# Redesigning a nanobody against a barstar family protein

Our target is a barstar family protein from an unclassified Lewinella, possibly a single domain of it: MRTIELDGTAFDDLEGFYNEVERKLTSGLDWRVGHNLDAFNDILYGGFGVHEPHEAVNLIWRHSGRSQQVLGWPETEKYWATKVRTFHPNNRHIALARLESAKRQDGPTLYEMLCSIIREHPSLTLMEE

Our starting nanobody, numbered sequentially along the chain: QVQLVESGGGLVQAGGTLKLSCAASGSISSFSYMAWYRQAPGKQRELVASILRGRIFYYADSVKGRFTISKDNAENTLYLRMNSLKPEDTAVYYCKAARREDGLGYSYWGQGTQVTVSS

Modelled complex:
Amino acid sequence: MRTIELDGTAFDDLEGFYNEVERKLTSGLDWRVGHNLDAFNDILYGGFGVHEPHEAVNLIWRHSGRSQQVLGWPETEKYWATKVRTFHPNNRHIALARLESAKRQDGPTLYEMLCSIIREHPSLTLMEE
Amino acid sequence: QVQLVESGGGLVQAGGTLKLSCAASGSISSFSYMAWYRQAPGKQRELVASILRGRIFYYADSVKGRFTISKDNAENTLYLRMNSLKPEDTAVYYCKAARREDGLGYSYWGQGTQVTVSS
């Protein structure tokens, strides 16, 4: 079973997280996947240059406590504020509700959203360290 | 809410062919991941084949060269064509569809269709 590490000291925001994903999960790829949660989810299936499609992987998030802070409520507000402007008009109410929840420190942070995405992949075992 | 309904299962002799269909109540073009799974009696559910972002992504080694996954957006249906069937292919076959839309995950399973391959 392969082990892949995400280094929680290597990024301070969501864009930095995407760069760490590129370094650790797509480094064998000669083209670039987009920096968004849909692309992140697709990368986790495998076949993007590092692990194979549906390969069993131990994914270690090093310094995850730090990541909980840097991908905490301020970054979560920033995320949803952007999505209020960019979501399809029919879905904009979802982003607005999530933004208001983030302002109240209610609902999931970006860190929690990323972990939830990882845990939806049964071939991956996430270890927060 | 999307419903997935599998059909096309049945009893077939070894060496035979079946084509499974998975009809969706919503547009299948909206799902980034679609797959067929199967579960034989006394075994864990296993992945058979999948499509990611409209491209064939995976086949289990046990079905490579014999099974073909495809989807037809106009018919709103995922297919599994199974050739050269073996008794070991006997299982309930399940359709799965999944997508993620910026922090919102959606995943749906069908109820399954039985495939029985006699020797």
């Amino acid at each position: 079973m392969r082990t892949i590490e995400l280094d929680g000291t290597a990024f301070d925001d969501l864009e930095g997280f995407y760069n760490e994903v590129e370094r650790k999960l797509t480094s064998g790829l000669d083209w670039r996947v987009g920096h968004n949660l849909d692309a992140f989810n697709d990368i986790l299936y495998g076949g993007f240059g590092v692990h194979e499609p549906h390969e069993a992987v131990n994914l270690i998030w090093r310094h995850s406590g730090r990541s909980q802070q840097v991908l905490g409520w301020p970054e979560t507000e920033k995320y949803w504020a952007t999505k209020v402007r960019t979501f399809h008009p029919n879905n904009r109410h979802i982003a607005l509700a999530r933004l208001e929840s983030a302002k109240r420190q209610d609902g999931p942070t970006l860190y929690e959203m990323l972990c939830s995405i990882i845990r939806e992949h049964p071939s991956l075992t996430l270890m927060e360290e | 809410q999307v419903q997935l309904v599998e059909s096309g299962g049945g009893l077939v002799q070894a060496g035979g062919t079946l084509k499974l269909s998975c009809a969706a109540s919503g547009s299948i073009s909206s799902f980034s991941y679609m797959a067929w799974y199967r579960q034989a009696p006394g075994k864990q559910r296993e992945l058979v084949a999948s499509i990611l972002r409209g491209r064939i992504f995976y086949y289990a080694d046990s079905v490579k060269g014999r099974f073909t996954i495809s989807k037809d957006n106009a018919e709103n249906t995922l297919y599994l064509r199974m050739n050269s069937l073996k008794p070991e292919d006997t299982a309930v076959y399940y359709c799965k569809a999944a997508r993620r839309e910026d922090g919102l995950g959606y995943s749906y399973w069908g109820q399954g269709t039985q495939v029985t391959v006699s020797s």

Every structure and outcome here is computed, and none comes from a binding measurement.

## Trial 1: Gly103Arg

We begin in the binder's CDR3 with Gly103Arg. The glycine only grazes the target's Leu37 and Tyr79.

This variant is predicted to lose affinity, so the starting design remains our template, the best so far. No reliable pose emerges. Perhaps this greasy patch is a poor home for a charge.

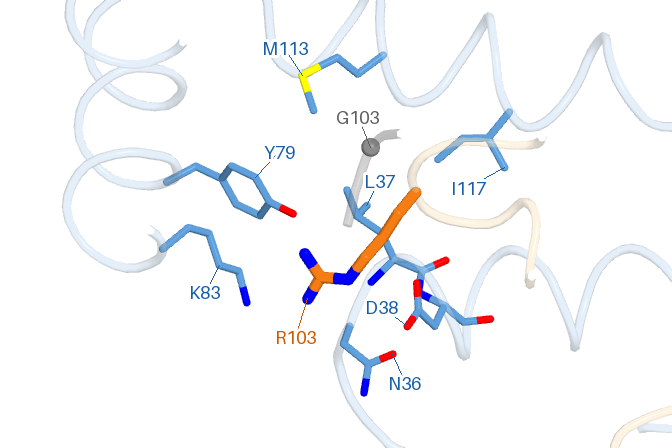
Gly103Arg overlaid on the template's pose near the target's Leu37 and Tyr79, with the old side chain gray, the new one orange and target residues blue. Each close-up shows one of several predicted models, with close polar atoms joined by dashes; the text counts only contacts that most of the models share.

## Trial 2: Phe57Ser and Leu104Trp

Next we pair Phe57Ser in CDR2 with Leu104Trp in CDR3. The phenylalanine lies against the target's Tyr45, Gly46, Pro53 and His54, the leucine against its Ile94.

Relative to the template, the pair weakens the predicted interaction, and we drop it. The pose is uncertain. Losing a ring could cost contact, or tryptophan could crowd its neighbors; we cannot tell which.

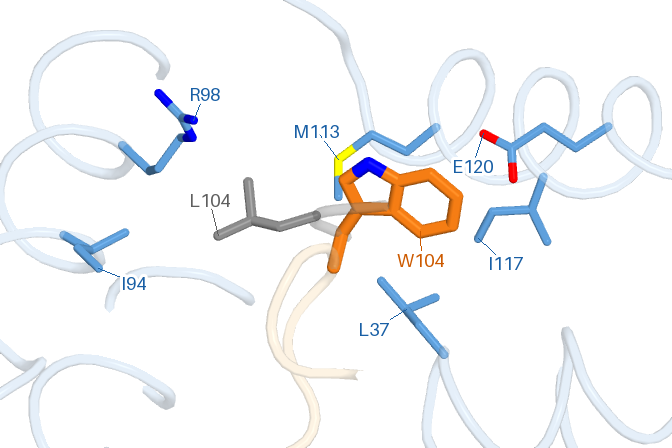
Leu104Trp near the target's Ile94 and Arg98.

## Trial 3: Asp102Gly

Now consider Asp102Gly in CDR3. The aspartate touches the target's Phe87 and makes a backbone hydrogen bond to its Asp38, with the two negative charges close together.

Swap in glycine and we get a much stronger predicted binder, our new template. The backbone now bonds to the target's Tyr79 as well as Asp38. The binder's Glu101 takes over Phe87, though its Leu104 leaves Ile94. Glycine probably relieves the repulsion and lets the loop settle.

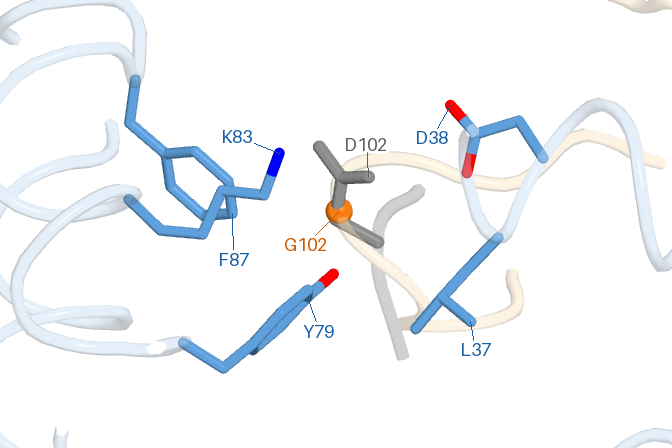
Asp102Gly with the target's Asp38, Tyr79 and Phe87.

## Trial 4: Ser32Gly and Gly105Lys

Here we combine Ser32Gly in CDR1 with Gly105Lys in CDR3. The serine hydrogen-bonds to the target's Asp42, while Gly105 has no lasting partner.

Predicted binding drops sharply, so the template stays. Gly32 makes no steady contact, Lys105 merely brushes the target's Glu120, and the binder's Gly102 loses its bond to Asp38. Those missing hydrogen bonds may explain the drop, but we cannot blame either change alone.

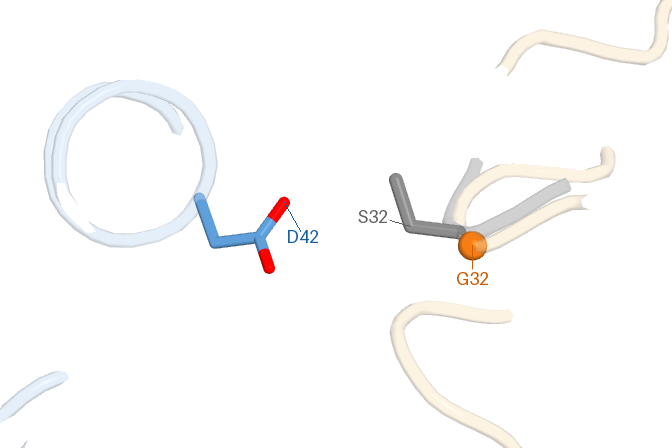
Ser32Gly beside the target's Asp42.

## Trial 5: Ile56Arg and Gly105Lys

Take Ile56Arg in CDR2 together with Gly105Lys. Neither original residue keeps steady contact with the target.

This variant loses a great deal of predicted affinity and is set aside. With no trustworthy pose, we have no contacts to explain why.

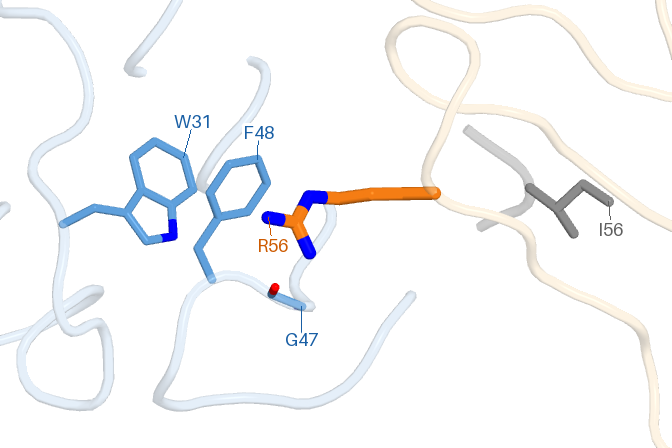
Ile56Arg overlaid on the template's pose near the target's Trp31, Gly47 and Phe48.

## Trial 6: Gly103Tyr and Gly105Lys

Now Gly103Tyr accompanies Gly105Lys. In the template, the backbone of Gly103 hydrogen-bonds to the target's Asp38, and Gly105 is still unengaged.

The modelled interaction is stronger than the template's, and we carry both changes forward. Tyr103 nestles among the target's Tyr79, Trp80, Arg98, Met113 and Ile117, its backbone bonding to Tyr79. The binder's Leu104 regains Ile94, although Gly102 gives up its bond to Tyr79. Lys105 just reaches Glu120. Filling a largely hydrophobic pocket with a ring is a plausible explanation, but the tyrosine is not tested alone.

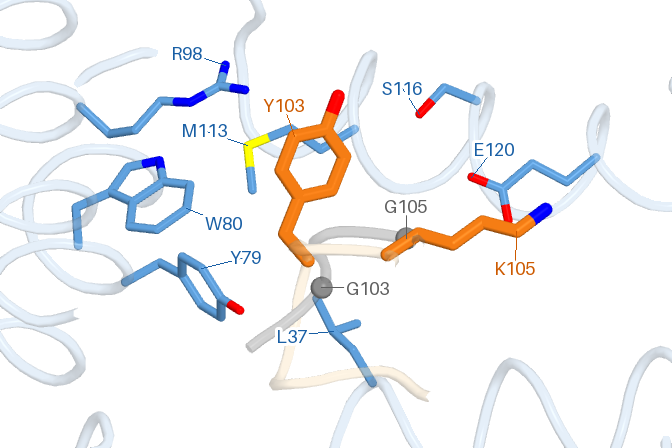
Gly103Tyr and Gly105Lys with the target's Tyr79, Trp80, Met113 and Glu120.

## Trial 7: Gly102Arg and Lys105Tyr

Staying in CDR3, we try Gly102Arg and Lys105Tyr. The glycine's backbone bonds to the target's Asp38, and the lysine skims its Glu120.

Put these in and the binder is predicted to be far weaker, so we keep the template. No dependable pose appears. You might expect arginine to suit Asp38, but position 102 may have little room for a side chain. The tyrosine could also contribute.

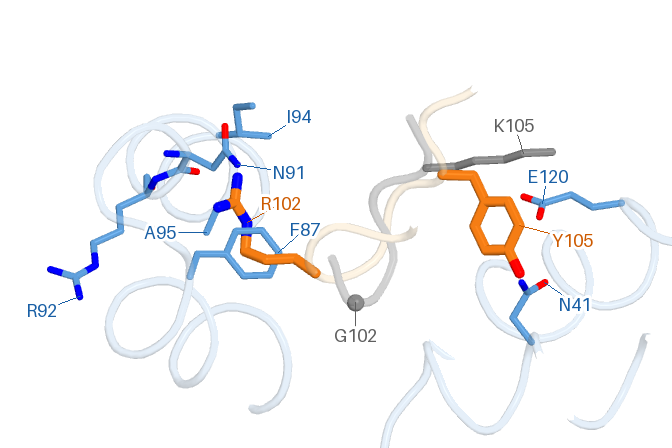
Gly102Arg and Lys105Tyr overlaid on the template's pose near the target's Phe87, Asn91 and Glu120.

## Trial 8: Gly102Asp and Tyr103Gly

Gly102Asp and Tyr103Gly restore the starting residues. Going in, Gly102 bonds to the target's Asp38, and Tyr103 occupies the pocket by its Trp80.

Computed binding falls steeply, and we discard the pair. Asp102 touches the target's Phe87 without bonding to Asp38, Gly103 hardly reaches the surface, and the binder's Glu101 loses Phe87 and Asn91. Contacts gained in CDR1 and CDR2 apparently cannot offset an empty pocket and the returning negative charge.

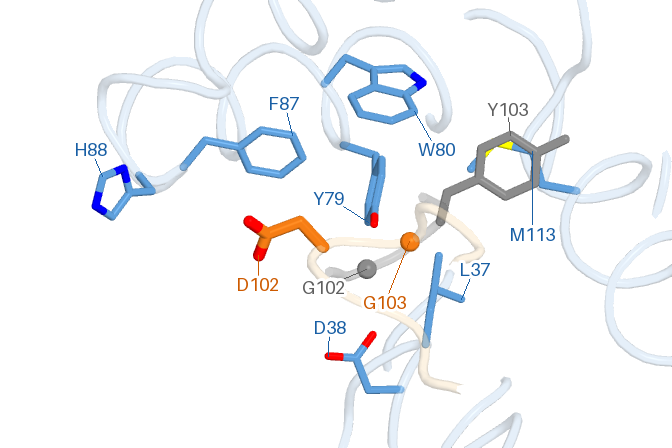
Gly102Asp and Tyr103Gly with the target's Asp38, Trp80 and Phe87.

## Trial 9: Ser29Asp

We turn to CDR1 for Ser29Asp. This serine has no regular contact with the target.

The variant roughly keeps its predicted affinity, and the template is unchanged. The aspartate finds no partner either, so its charge probably sits too far away to matter.

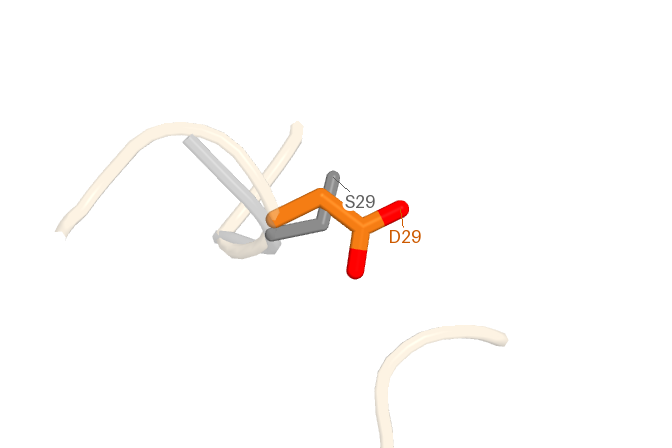
Ser29Asp, with no target residue close enough to draw.

## Trial 10: Arg100Tyr and Gly102Asp

Back in CDR3, we make Arg100Tyr and Gly102Asp. The arginine rests against the target's Asn41 and Ile117 and forms a salt bridge with its Glu120. The glycine bonds to Asp38.

Compared with the template, the predicted interaction is much weaker, and neither change stays. The pose is unreliable, but the chemistry suggests why: we remove a positive charge and add a negative one against an acidic surface.

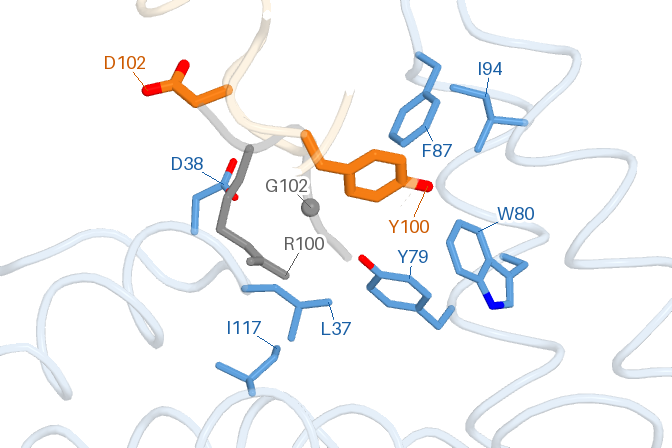
Arg100Tyr and Gly102Asp near the target's Asp38, Phe87 and Ile117.

## Trial 11: Glu101Ile and Gly102His

Next come Glu101Ile and Gly102His in the same loop. The glutamate lies along the target's Phe87 and hydrogen-bonds to its Asn91 and His88 backbone, while the glycine holds Asp38.

With these swapped in, we expect a far weaker binder and retain the template. There is no convincing pose. Isoleucine's side chain cannot hydrogen-bond, and histidine may crowd position 102; either could be responsible.

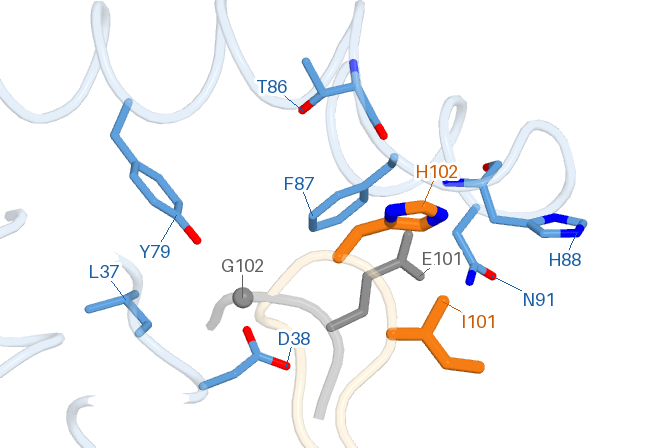
Glu101Ile and Gly102His overlaid on the template's pose near the target's Asp38, Phe87, His88 and Asn91.

## Trial 12: Arg100Thr and Lys105His

Arg100Thr and Lys105His alter the CDR3 residues facing the target's Glu120. The arginine bridges to it, and the lysine touches it lightly.

Predicted binding drops a long way, so the template stands. We cannot trust the pose, but threonine is neutral and histidine mostly so, which probably leaves Glu120 without a charged partner.

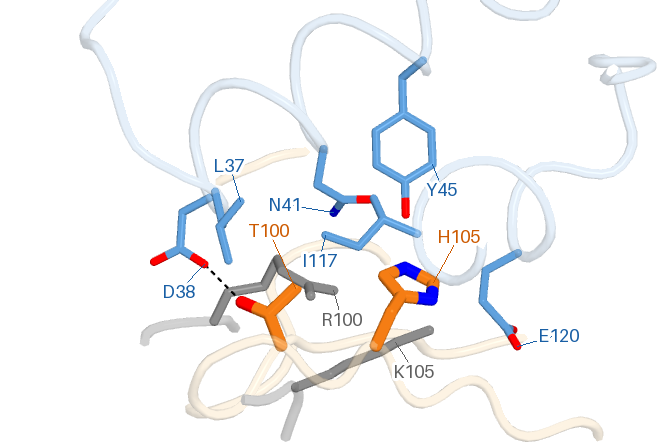
Arg100Thr and Lys105His near the target's Asn41, Ile117 and Glu120.

## Trial 13: Arg53Gln and Phe57Asp

In CDR2 we try Arg53Gln and Phe57Asp. The arginine forms a salt bridge with the target's Asp42, and the phenylalanine covers its Tyr45, Gly46 and Pro53.

The variant suffers a large predicted loss of affinity and goes no further. Its placement is uncertain. Losing the bridge and putting a charge against a nonpolar patch are both plausible causes.

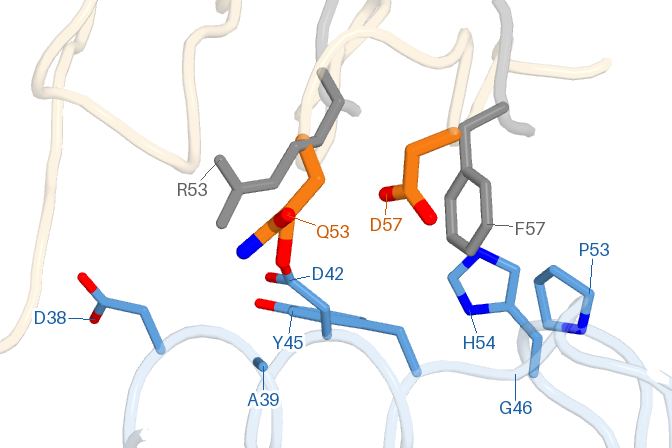
Arg53Gln and Phe57Asp near the target's Asp42, Tyr45 and Pro53.

## Trial 14: Tyr103Phe

Tyr103Phe removes just a hydroxyl from CDR3. The tyrosine contacts the target's Tyr79, Trp80, Arg98, Met113 and Ile117.

Relative to the template, the computed interaction is far weaker, so tyrosine stays. Phenylalanine keeps the backbone bond and most of the pocket contacts, but no longer leans on the target's Tyr79. The hydroxyl seems to matter, though the contacts do not explain so large an effect.

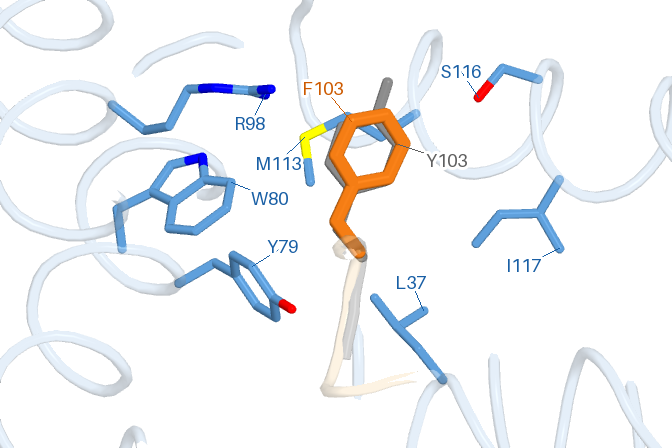
Tyr103Phe among the target's Tyr79, Trp80, Arg98 and Met113.

## Trial 15: Ile56Arg and Ala98Ser

Now we pair Ile56Arg in CDR2 with Ala98Ser in CDR3. Neither original residue has a steady target contact.

Swap them in and we have a stronger predicted binder, which becomes the template. Arg56 lies over the target's Gly47 and Phe48, hydrogen-bonding to the Gly47 backbone and, through its own backbone, to Tyr45. The binder's Ser50 also bonds to Tyr45, while its Phe57 leaves the interface. Ser98 makes no lasting contact, so arginine is the likelier contributor, though it is not isolated. Recall its different showing in trial 5: the surrounding sequence seems to matter.

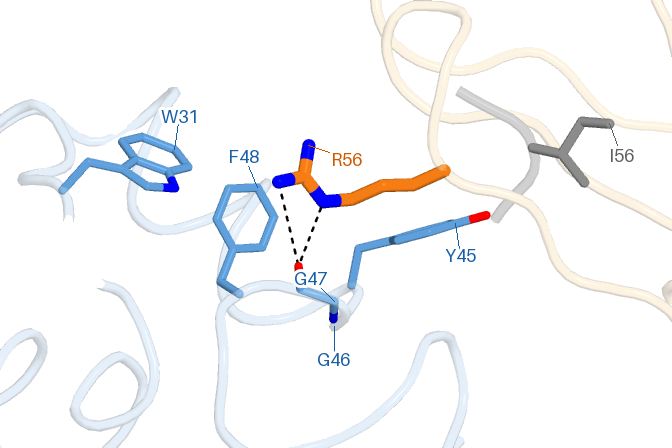
Ile56Arg by the target's Tyr45, Gly47 and Phe48, with the earlier binder overlaid on the new pose.

## What this target wants

Our best design carries Ile56Arg, Ala98Ser, Asp102Gly, Gly103Tyr and Gly105Lys. It is predicted to bind far better than the starting nanobody, with a confidently modelled interface: QVQLVESGGGLVQAGGTLKLSCAASGSISSFSYMAWYRQAPGKQRELVASILRGRRFYYADSVKGRFTISKDNAENTLYLRMNSLKPEDTAVYYCKASRREGYLKYSYWGQGTQVTVSS

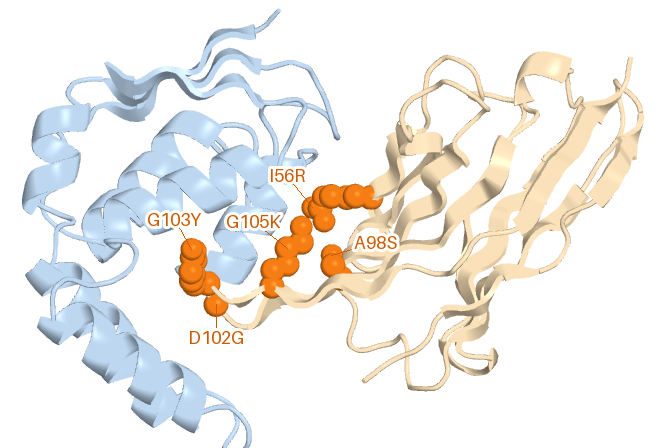
The final complex, with the target pale blue, the binder pale orange and the changed side chains as orange spheres.

In CDR3, the predictions favor glycine at 102, its backbone against the target's Asp38, and tyrosine at 103 in the pocket around Trp80. They favor keeping the binder's Glu101 for hydrogen bonds to His88 and Asn91, and its Leu104 for hydrophobic contact with Trp80, Phe87 and Ile94.

They also favor positive side chains opposite the target's acids: Arg53 for Asp42, and Arg100 and Lys105 for Glu120, all salt-bridged in the final model. Around the target's Tyr45 and Phe48, the binder's Tyr33 and Leu52 supply nonpolar surface, while Ser50 and Arg56 supply hydrogen bonds.

The predictions discourage aspartate at 102, arginine or phenylalanine at 103 and, more tentatively because the changes come in pairs, bulk at 102 or loss of the salt-bridging arginines.